Researcher: The target is a bacterial hemerythrin-like domain-containing protein, and the site is a helical surface mixing aromatic and charged side chains. The binder is a 66-residue minibinder.

Target sequence: MKTEQTYPRYVEWLSAEEMHNASREWLSELRFMKDEHHFYEDLITSFTMQMLEQDKFPENKKVIDAINHSKKRTASLIGEIMKHENELEIMVDGIDQPKEESAYKEEHRRLIAVMNQFIPEYRNLKGQLFGIIKDIRIKEKQSRLIDRK

Starting binder: NDEDLSEEEQRRRAYRGMIRILFSALDEGATPEEFKAQLERFLSAFGVEFSPDFIESIVELYAALR

Predicted complex (target, then binder):
Amino acid sequence: MKTEQTYPRYVEWLSAEEMHNASREWLSELRFMKDEHHFYEDLITSFTMQMLEQDKFPENKKVIDAINHSKKRTASLIGEIMKHENELEIMVDGIDQPKEESAYKEEHRRLIAVMNQFIPEYRNLKGQLFGIIKDIRIKEKQSRLIDRK
Amino acid sequence: NDEDLSEEEQRRRAYRGMIRILFSALDEGATPEEFKAQLERFLSAFGVEFSPDFIESIVELYAALR
């Protein structure tokens, strides 16, 4: 009894409970990010005039557009994962369905890869937005010191 | 009529209020800790919950802008 004992059971050790817990954690993270996206959208709106006046507006617009795409992707992933949870419930209640179980686990692995890519991507995007807002604040403070009118 | 707003509308109004508090605290020169306290007091009035991680992310933004 060598290593093969774990391979089929290792795939099935990605149990319904483990996949459910992972999906719940993903939803929690994505809902936190949804709040952040909405907050950033309002923050960007508050700085619209200042962003338009910056020399780097074409670069800033790329970051703003990326945040809008990130917001839509967050909402889409929430929907995908909620559907994924509903399918888990059906699969658990169903009679022996090996092909459906395998397809479900394959979709779960795909979502792992998607989430592992999306979260760092979003963190980088947040850093870029923070830099833009910080640059606007610095220039506004400098402008106030120079403007004697 | 704030009491009858959907959860989504309550969250949207909360985001706007948080923005106002952020700028007010920047003008006052509040510490990040004072800003966090102001933010938490404001949000306690809403019928929706925000995670502590979200609150900390907004405080980090404030500290960067200070």
């Amino acid at each position: 009894m060598k290593t093969e004992q774990t391979y089929p059971r290792y795939v099935e050790w990605l149990s319904a409970e483990e996949m459910h817990n992972a999906s719940r954690e993903w939803l929690s993270e994505l809902r936190f990010m949804k709040d952040e996206h909405h907050f950033y959208e309002d923050l960007i709106t508050s700085f619209t005039m200042q962003m338009l006046e910056q020399d780097k507006f074409p670069e800033n617009k790329k970051v703003i557009d990326a945040i809008n795409h990130s917001k839509k992707r967050t909402a889409s992933l929430i929907g995908e994962i909620m559907k994924h949870e509903n399918e888990l419930e059906i699969m658990v209640d169903g009679i022996d369905q090996p092909k459906e179980e395998s397809a479900y686990k394959e979709e779960h692995r795909r979502l792992i890869a998607v989430m592992n890519q999306f979260i760092p991507e979003y963190r980088n995007l947040k850093g870029q937005l923070f830099g833009i807002i910080k640059d606007i604040r610095i220039k506004e403070k400098q402008s106030r010191l120079i403007d004697r009118k | 009529n704030d009491e009858d707003l959907s959860e989504e509308e309550q969250r949207r109004r909360a985001y706007r209020g948080m923005i106002r508090i952020l700028f007010s605290a920047l003008d006052e020169g509040a510490t990040p800790e004072e800003f966090k306290a102001q933010l938490e007091r404001f949000l306690s009035a809403f019928g929706v919950e925000f995670s502590p991680d979200f609150i900390e992310s907004i405080v980090e933004l404030y500290a960067a802008l200070r």

How do they meet?

Modeller: The binder's first and third helices lie against the target, around its F32, D35 and F39, and reach across to its K134 and R137. Every structure and every effect on binding here is a computational prediction, not a measurement.

Researcher: Each variant builds on the best design so far, the parent. Do R11→H and I19→F together reduce the starting binder's affinity?

Modeller: Yes, predicted affinity falls sharply. In the parent's first helix, R11 forms a salt bridge with target D35, and I19 rests against target F39, D42 and L43. The variant cannot be placed reliably on the target, so its contacts are unknown. Phenylalanine may be too bulky here, but neither replacement is isolated.

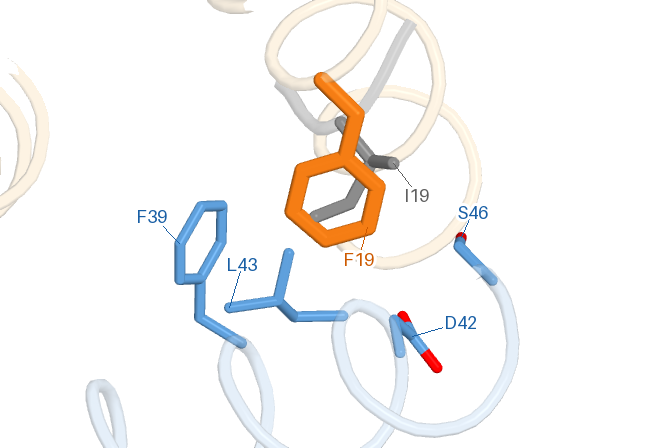
I19→F beside target F39, D42, L43 and S46, with the old side chain gray, the new one orange and target residues blue. Throughout, dashed lines are the polar contacts of just the one model drawn; the text follows the consensus of the predictions, so the two can differ.

Researcher: What is the impact of R11→K, F23→V and R66→Q on binding strength?

Modeller: Predicted strength increases, and this variant becomes the parent. Binder K11 keeps the salt bridge to target D35. Where F23 lay against target S46 and F47, the smaller valine only grazes F47. At the binder's tail, Q66 turns a faint contact with target K141 into a backbone hydrogen bond. Any of the three could be responsible.

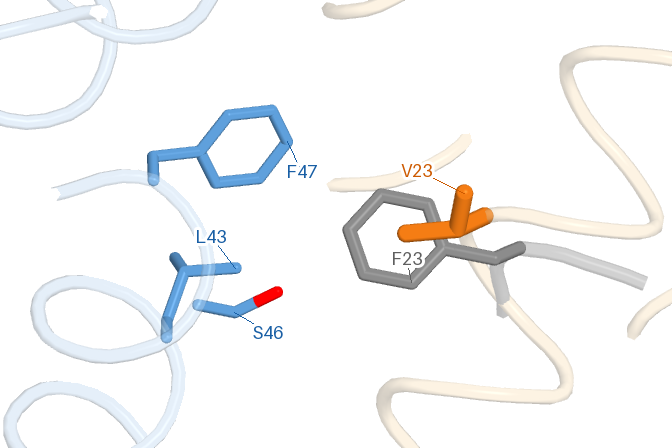
F23→V beside target L43, S46 and F47.

Researcher: Is D53→R a favourable change?

Modeller: Yes, it is predicted to be, and it is carried forward. This third-helix position leans on target F32 either way, but arginine adds a salt bridge with target E29. Offering that acid a positive partner probably explains the gain.

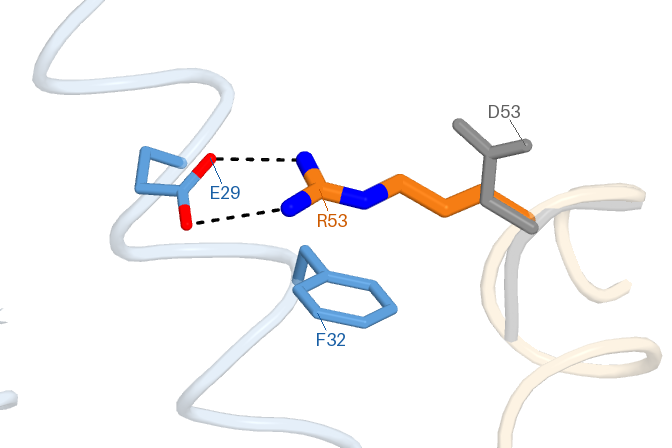
D53→R with target E29 and F32.

Researcher: What happens with K11→Q, R12→Y and L22→M?

Modeller: Modelled binding stays about level, so the parent stands. The binder's first helix gives up salt bridges from K11 to target D35 and from R12 to target E41 and D42, with tyrosine merely brushing D42. Binder position 22 trades a light touch on target F39 for one on L43. Those salt bridges seem dispensable, perhaps because water competes for the charges.

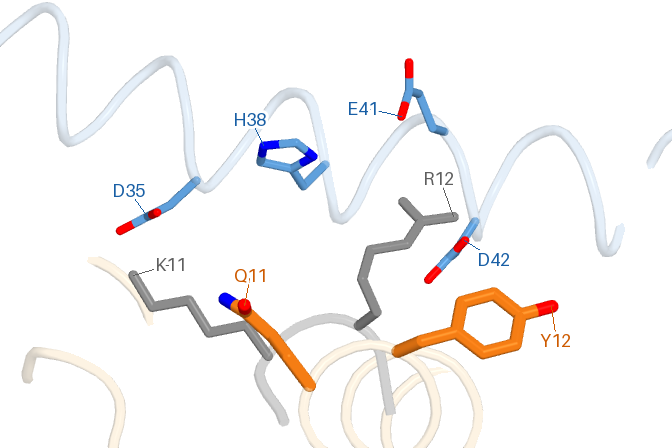
R12→Y and K11→Q near target D35, H38, E41 and D42.

Researcher: Suppose I58→V were introduced. What would happen?

Modeller: Little change is expected, and the parent keeps isoleucine. Both side chains reach target F39 from the third helix, so the methyl group that valine lacks appears to matter little.

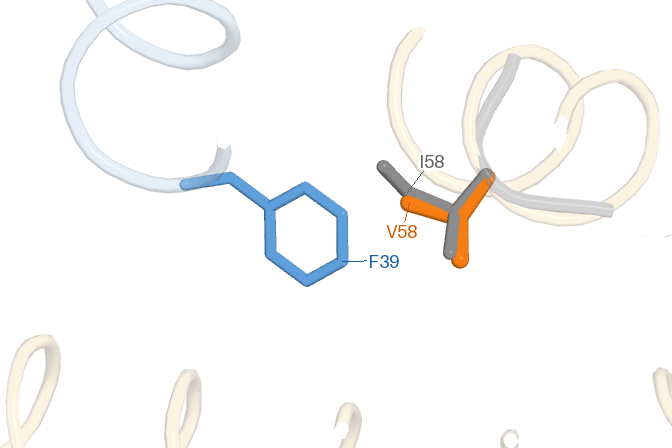
I58→V next to target F39.

Researcher: Do Y15→F and L61→K reduce affinity?

Modeller: Yes, computed affinity drops. Without its hydroxyl, binder residue 15 loses the hydrogen bond to target D35, though the ring lies against target D35, H38 and F39. Binder L61 spans target F39 and F130, whereas lysine keeps only F130, which binder L65 now also meets. A charge beside those aromatic rings is a plausible cost, though the two replacements are not separated.

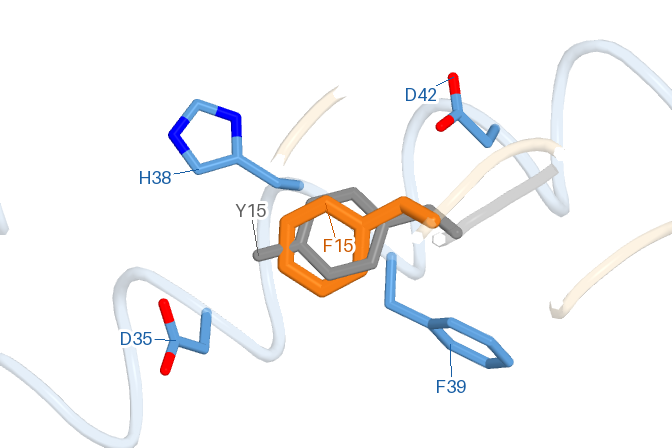
Y15→F among target D35, H38, F39 and D42.

Researcher: How do R12→L, R53→E and I58→V affect binding strength?

Modeller: It is predicted to decrease. Binder residue 12 exchanges its salt bridges for contact with target H38, and V58 still meets target F39. Binder E53 stays on target F32 but puts a negative charge near target E29, arginine's former partner. That repulsion is the likeliest cause, since the valine and the loss of R12's bridges are tolerated in other variants.

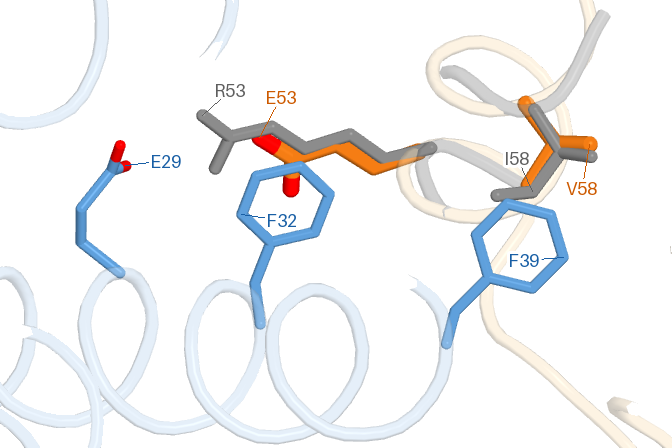
R53→E and I58→V with target E29, F32 and F39.

Researcher: Is the combination of R13→L, F42→I and R53→E favourable?

Modeller: No, the prediction is strongly unfavourable. Binder residue 53 again loses its bridge to target E29, and a new one from binder E8 to target K34 does not compensate. Binder positions 13 and 42 make no lasting contact with the target before or after, so the contacts do not explain the size of the drop. Replacing the second helix's F42 might disturb the binder's own core.

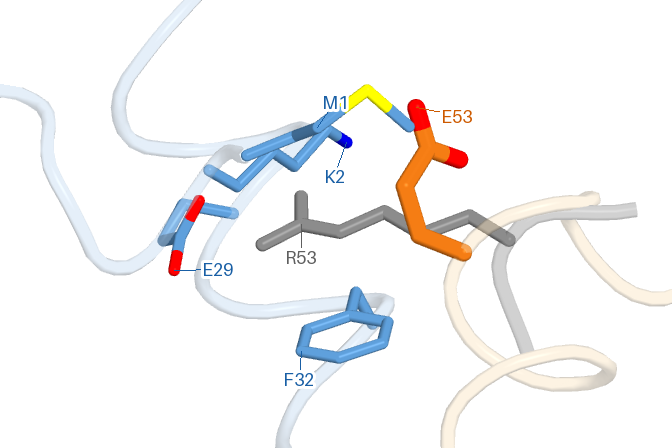
R53→E with target M1, K2, E29 and F32.

Researcher: What happens to binding with F54→Y?

Modeller: It decreases in the prediction. From the third helix, F54 nestles among target F32, D35, E36 and F39. Tyrosine keeps the other contacts but loses F39. The added hydroxyl may fit poorly and nudge the ring away from that aromatic partner.

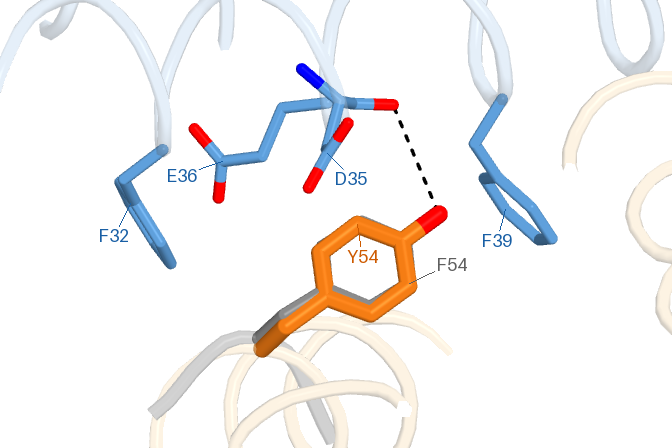
F54→Y among target F32, D35, E36 and F39.

Researcher: Suppose the replacement were K11→L. What then?

Modeller: Hardly any change is predicted, and the parent stays. Leucine gives up the salt bridge with target D35 and finds no stable contact instead. This single replacement supports the idea that the bridge adds little.

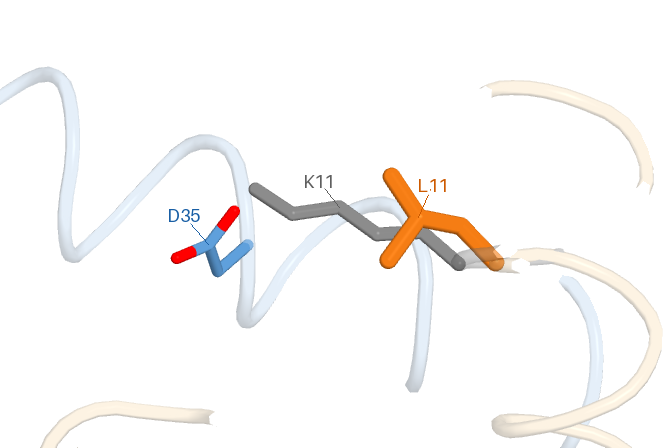
K11→L near target D35.

Researcher: Do L26→W and Q66→D lower affinity?

Modeller: Yes, modelled affinity is lower. Tryptophan lies against target R137 just as leucine does, gaining no new partner for its bulk. The binder's last residue shifts from skimming target K141 to skimming K134. These small differences do not reveal which replacement hurts, or why.

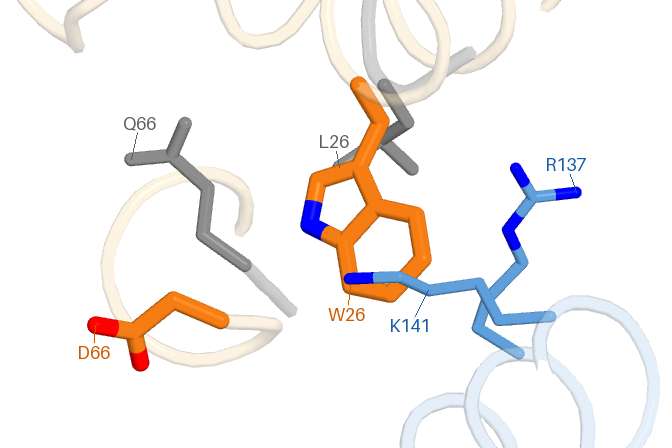
L26→W and Q66→D with target R137 and K141.

Researcher: What is the effect of S57→E on binding strength?

Modeller: Computed strength decreases. In the third helix, S57 touches target F32 and hydrogen-bonds to target E36. Glutamate keeps the F32 contact but replaces that bond with a close approach of like charges. This apparently outweighs both its new salt bridge to target K126 and added packing of binder Y15 against target D35.

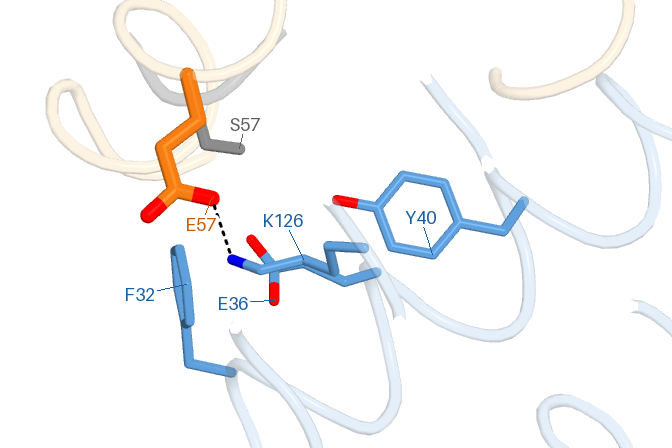
S57→E among target F32, E36, Y40 and K126.

Researcher: Are I19→G, A64→Y and L65→D favourable together?

Modeller: No, they are predicted to be unfavourable. Glycine retains only traces of I19's packing, while binder residue 64 keeps its backbone hydrogen bond to target K134. Aspartate abandons L65's contacts with target I133 and K134. The binder also shifts: its R16 pairs with target D42, its L22 meets target L43 and F130, and its S57 no longer packs against target F32. Lost hydrophobic contact or glycine's tendency to loosen a helix could be to blame.

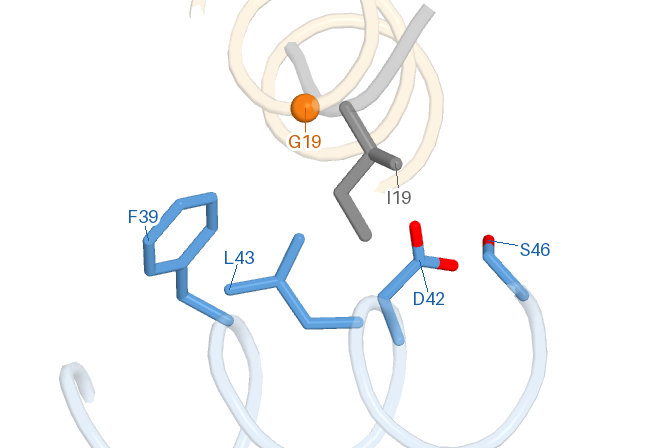
I19→G beside target F39, D42, L43 and S46.

Researcher: What happens if D27→N goes in?

Modeller: Predicted binding holds roughly steady, and the parent is unchanged. Binder D27 forms salt bridges with target R137 and R144, while neutral asparagine makes a hydrogen bond to R137. A polar contact seems to be enough here.

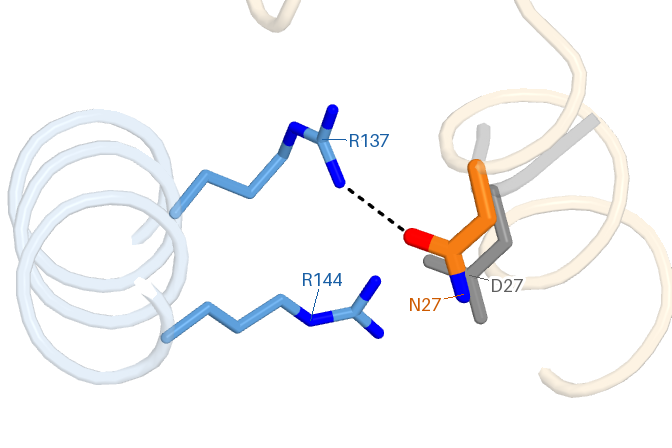
D27→N with target R137 and R144.

Researcher: Suppose Y15→L were introduced. How would binding respond?

Modeller: It is expected to stay much the same, so tyrosine remains. Leucine loses the hydrogen bond to target D35 and the contact with D42, but still covers target H38 and F39, and binder R12 now meets H38 too. The hydroxyl thus looks optional, which points suspicion at L61→K in the earlier pairing with Y15→F.

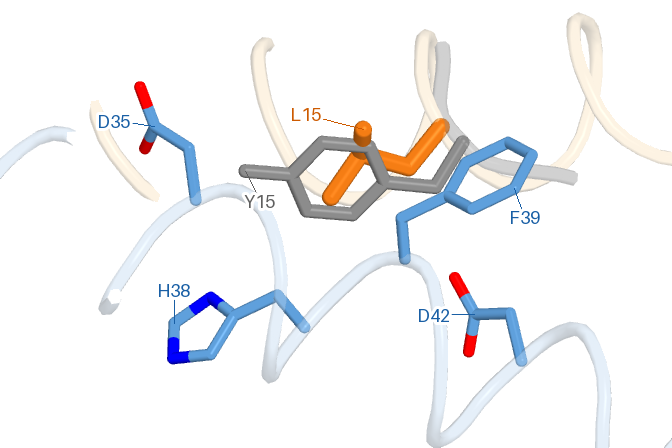
Y15→L among target D35, H38, F39 and D42.

Researcher: Do I19→A and A64→Y reduce affinity?

Modeller: No, they raise predicted affinity, and both are kept. Alanine lets go of target F39 and L43 but stays against D42. Tyrosine keeps the backbone hydrogen bond to target K134 and adds packing against target F130 and K134. Binder Y15 settles against target D35, and binder R16 and Q66 gain backbone hydrogen bonds to target D42 and K134, respectively.

The new aromatic contact may help, as may a small, helix-friendly residue at 19, but neither is isolated. A64→Y also appears in the weakened variant with I19→G and L65→D, so it does not ensure a gain.

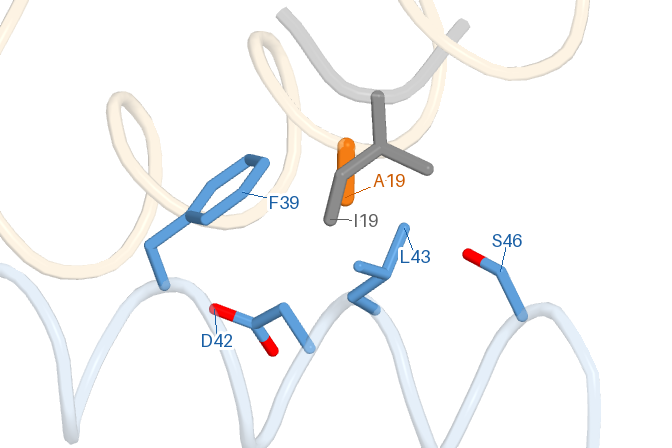
I19→A beside target F39, D42, L43 and S46.

Researcher: Which design is best overall?

Modeller: That last variant, carrying R11→K, I19→A, F23→V, D53→R, A64→Y and R66→Q. It is predicted to bind far better than the start, with a confidently modelled interface.

Final binder: NDEDLSEEEQKRRAYRGMARILVSALDEGATPEEFKAQLERFLSAFGVEFSPRFIESIVELYAYLQ

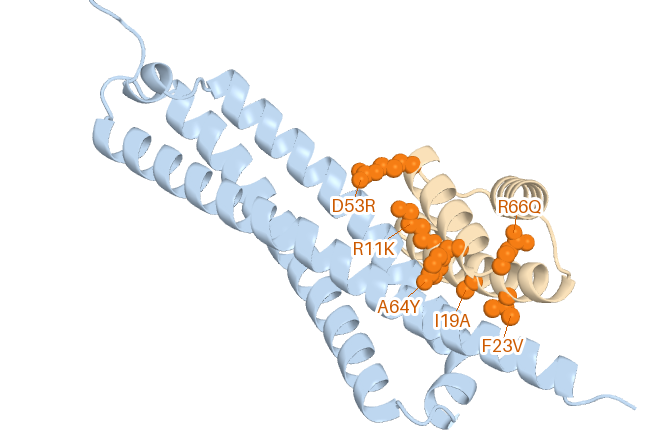
The whole final complex, with the target pale blue, the binder pale orange and side chains that differ from the start as orange spheres.

Researcher: What does this target want from a binder?

Modeller: The predictions favour hydrophobic cover for its aromatic residues: binder Y15, M18, F54 and I58 around target F39, V23 on target F47, and L61 and Y64 on target F130, with L65 alongside on target I133 and K134. Leucine serves at binder position 15 and valine at 58, but 54 prefers phenylalanine to tyrosine. They also favour arginine at 53 facing target E29, a small hydrogen-bonding serine at 57 facing target E36, and alanine at 19 paired with tyrosine at 64. Salt bridges from binder positions 11, 12 and 27 appear optional.

They argue against acids at binder positions 53 and 57. With less certainty, because those replacements come in groups, they also disfavour lysine at 61, aspartate at 65 or 66, tryptophan at 26, and phenylalanine or glycine at 19.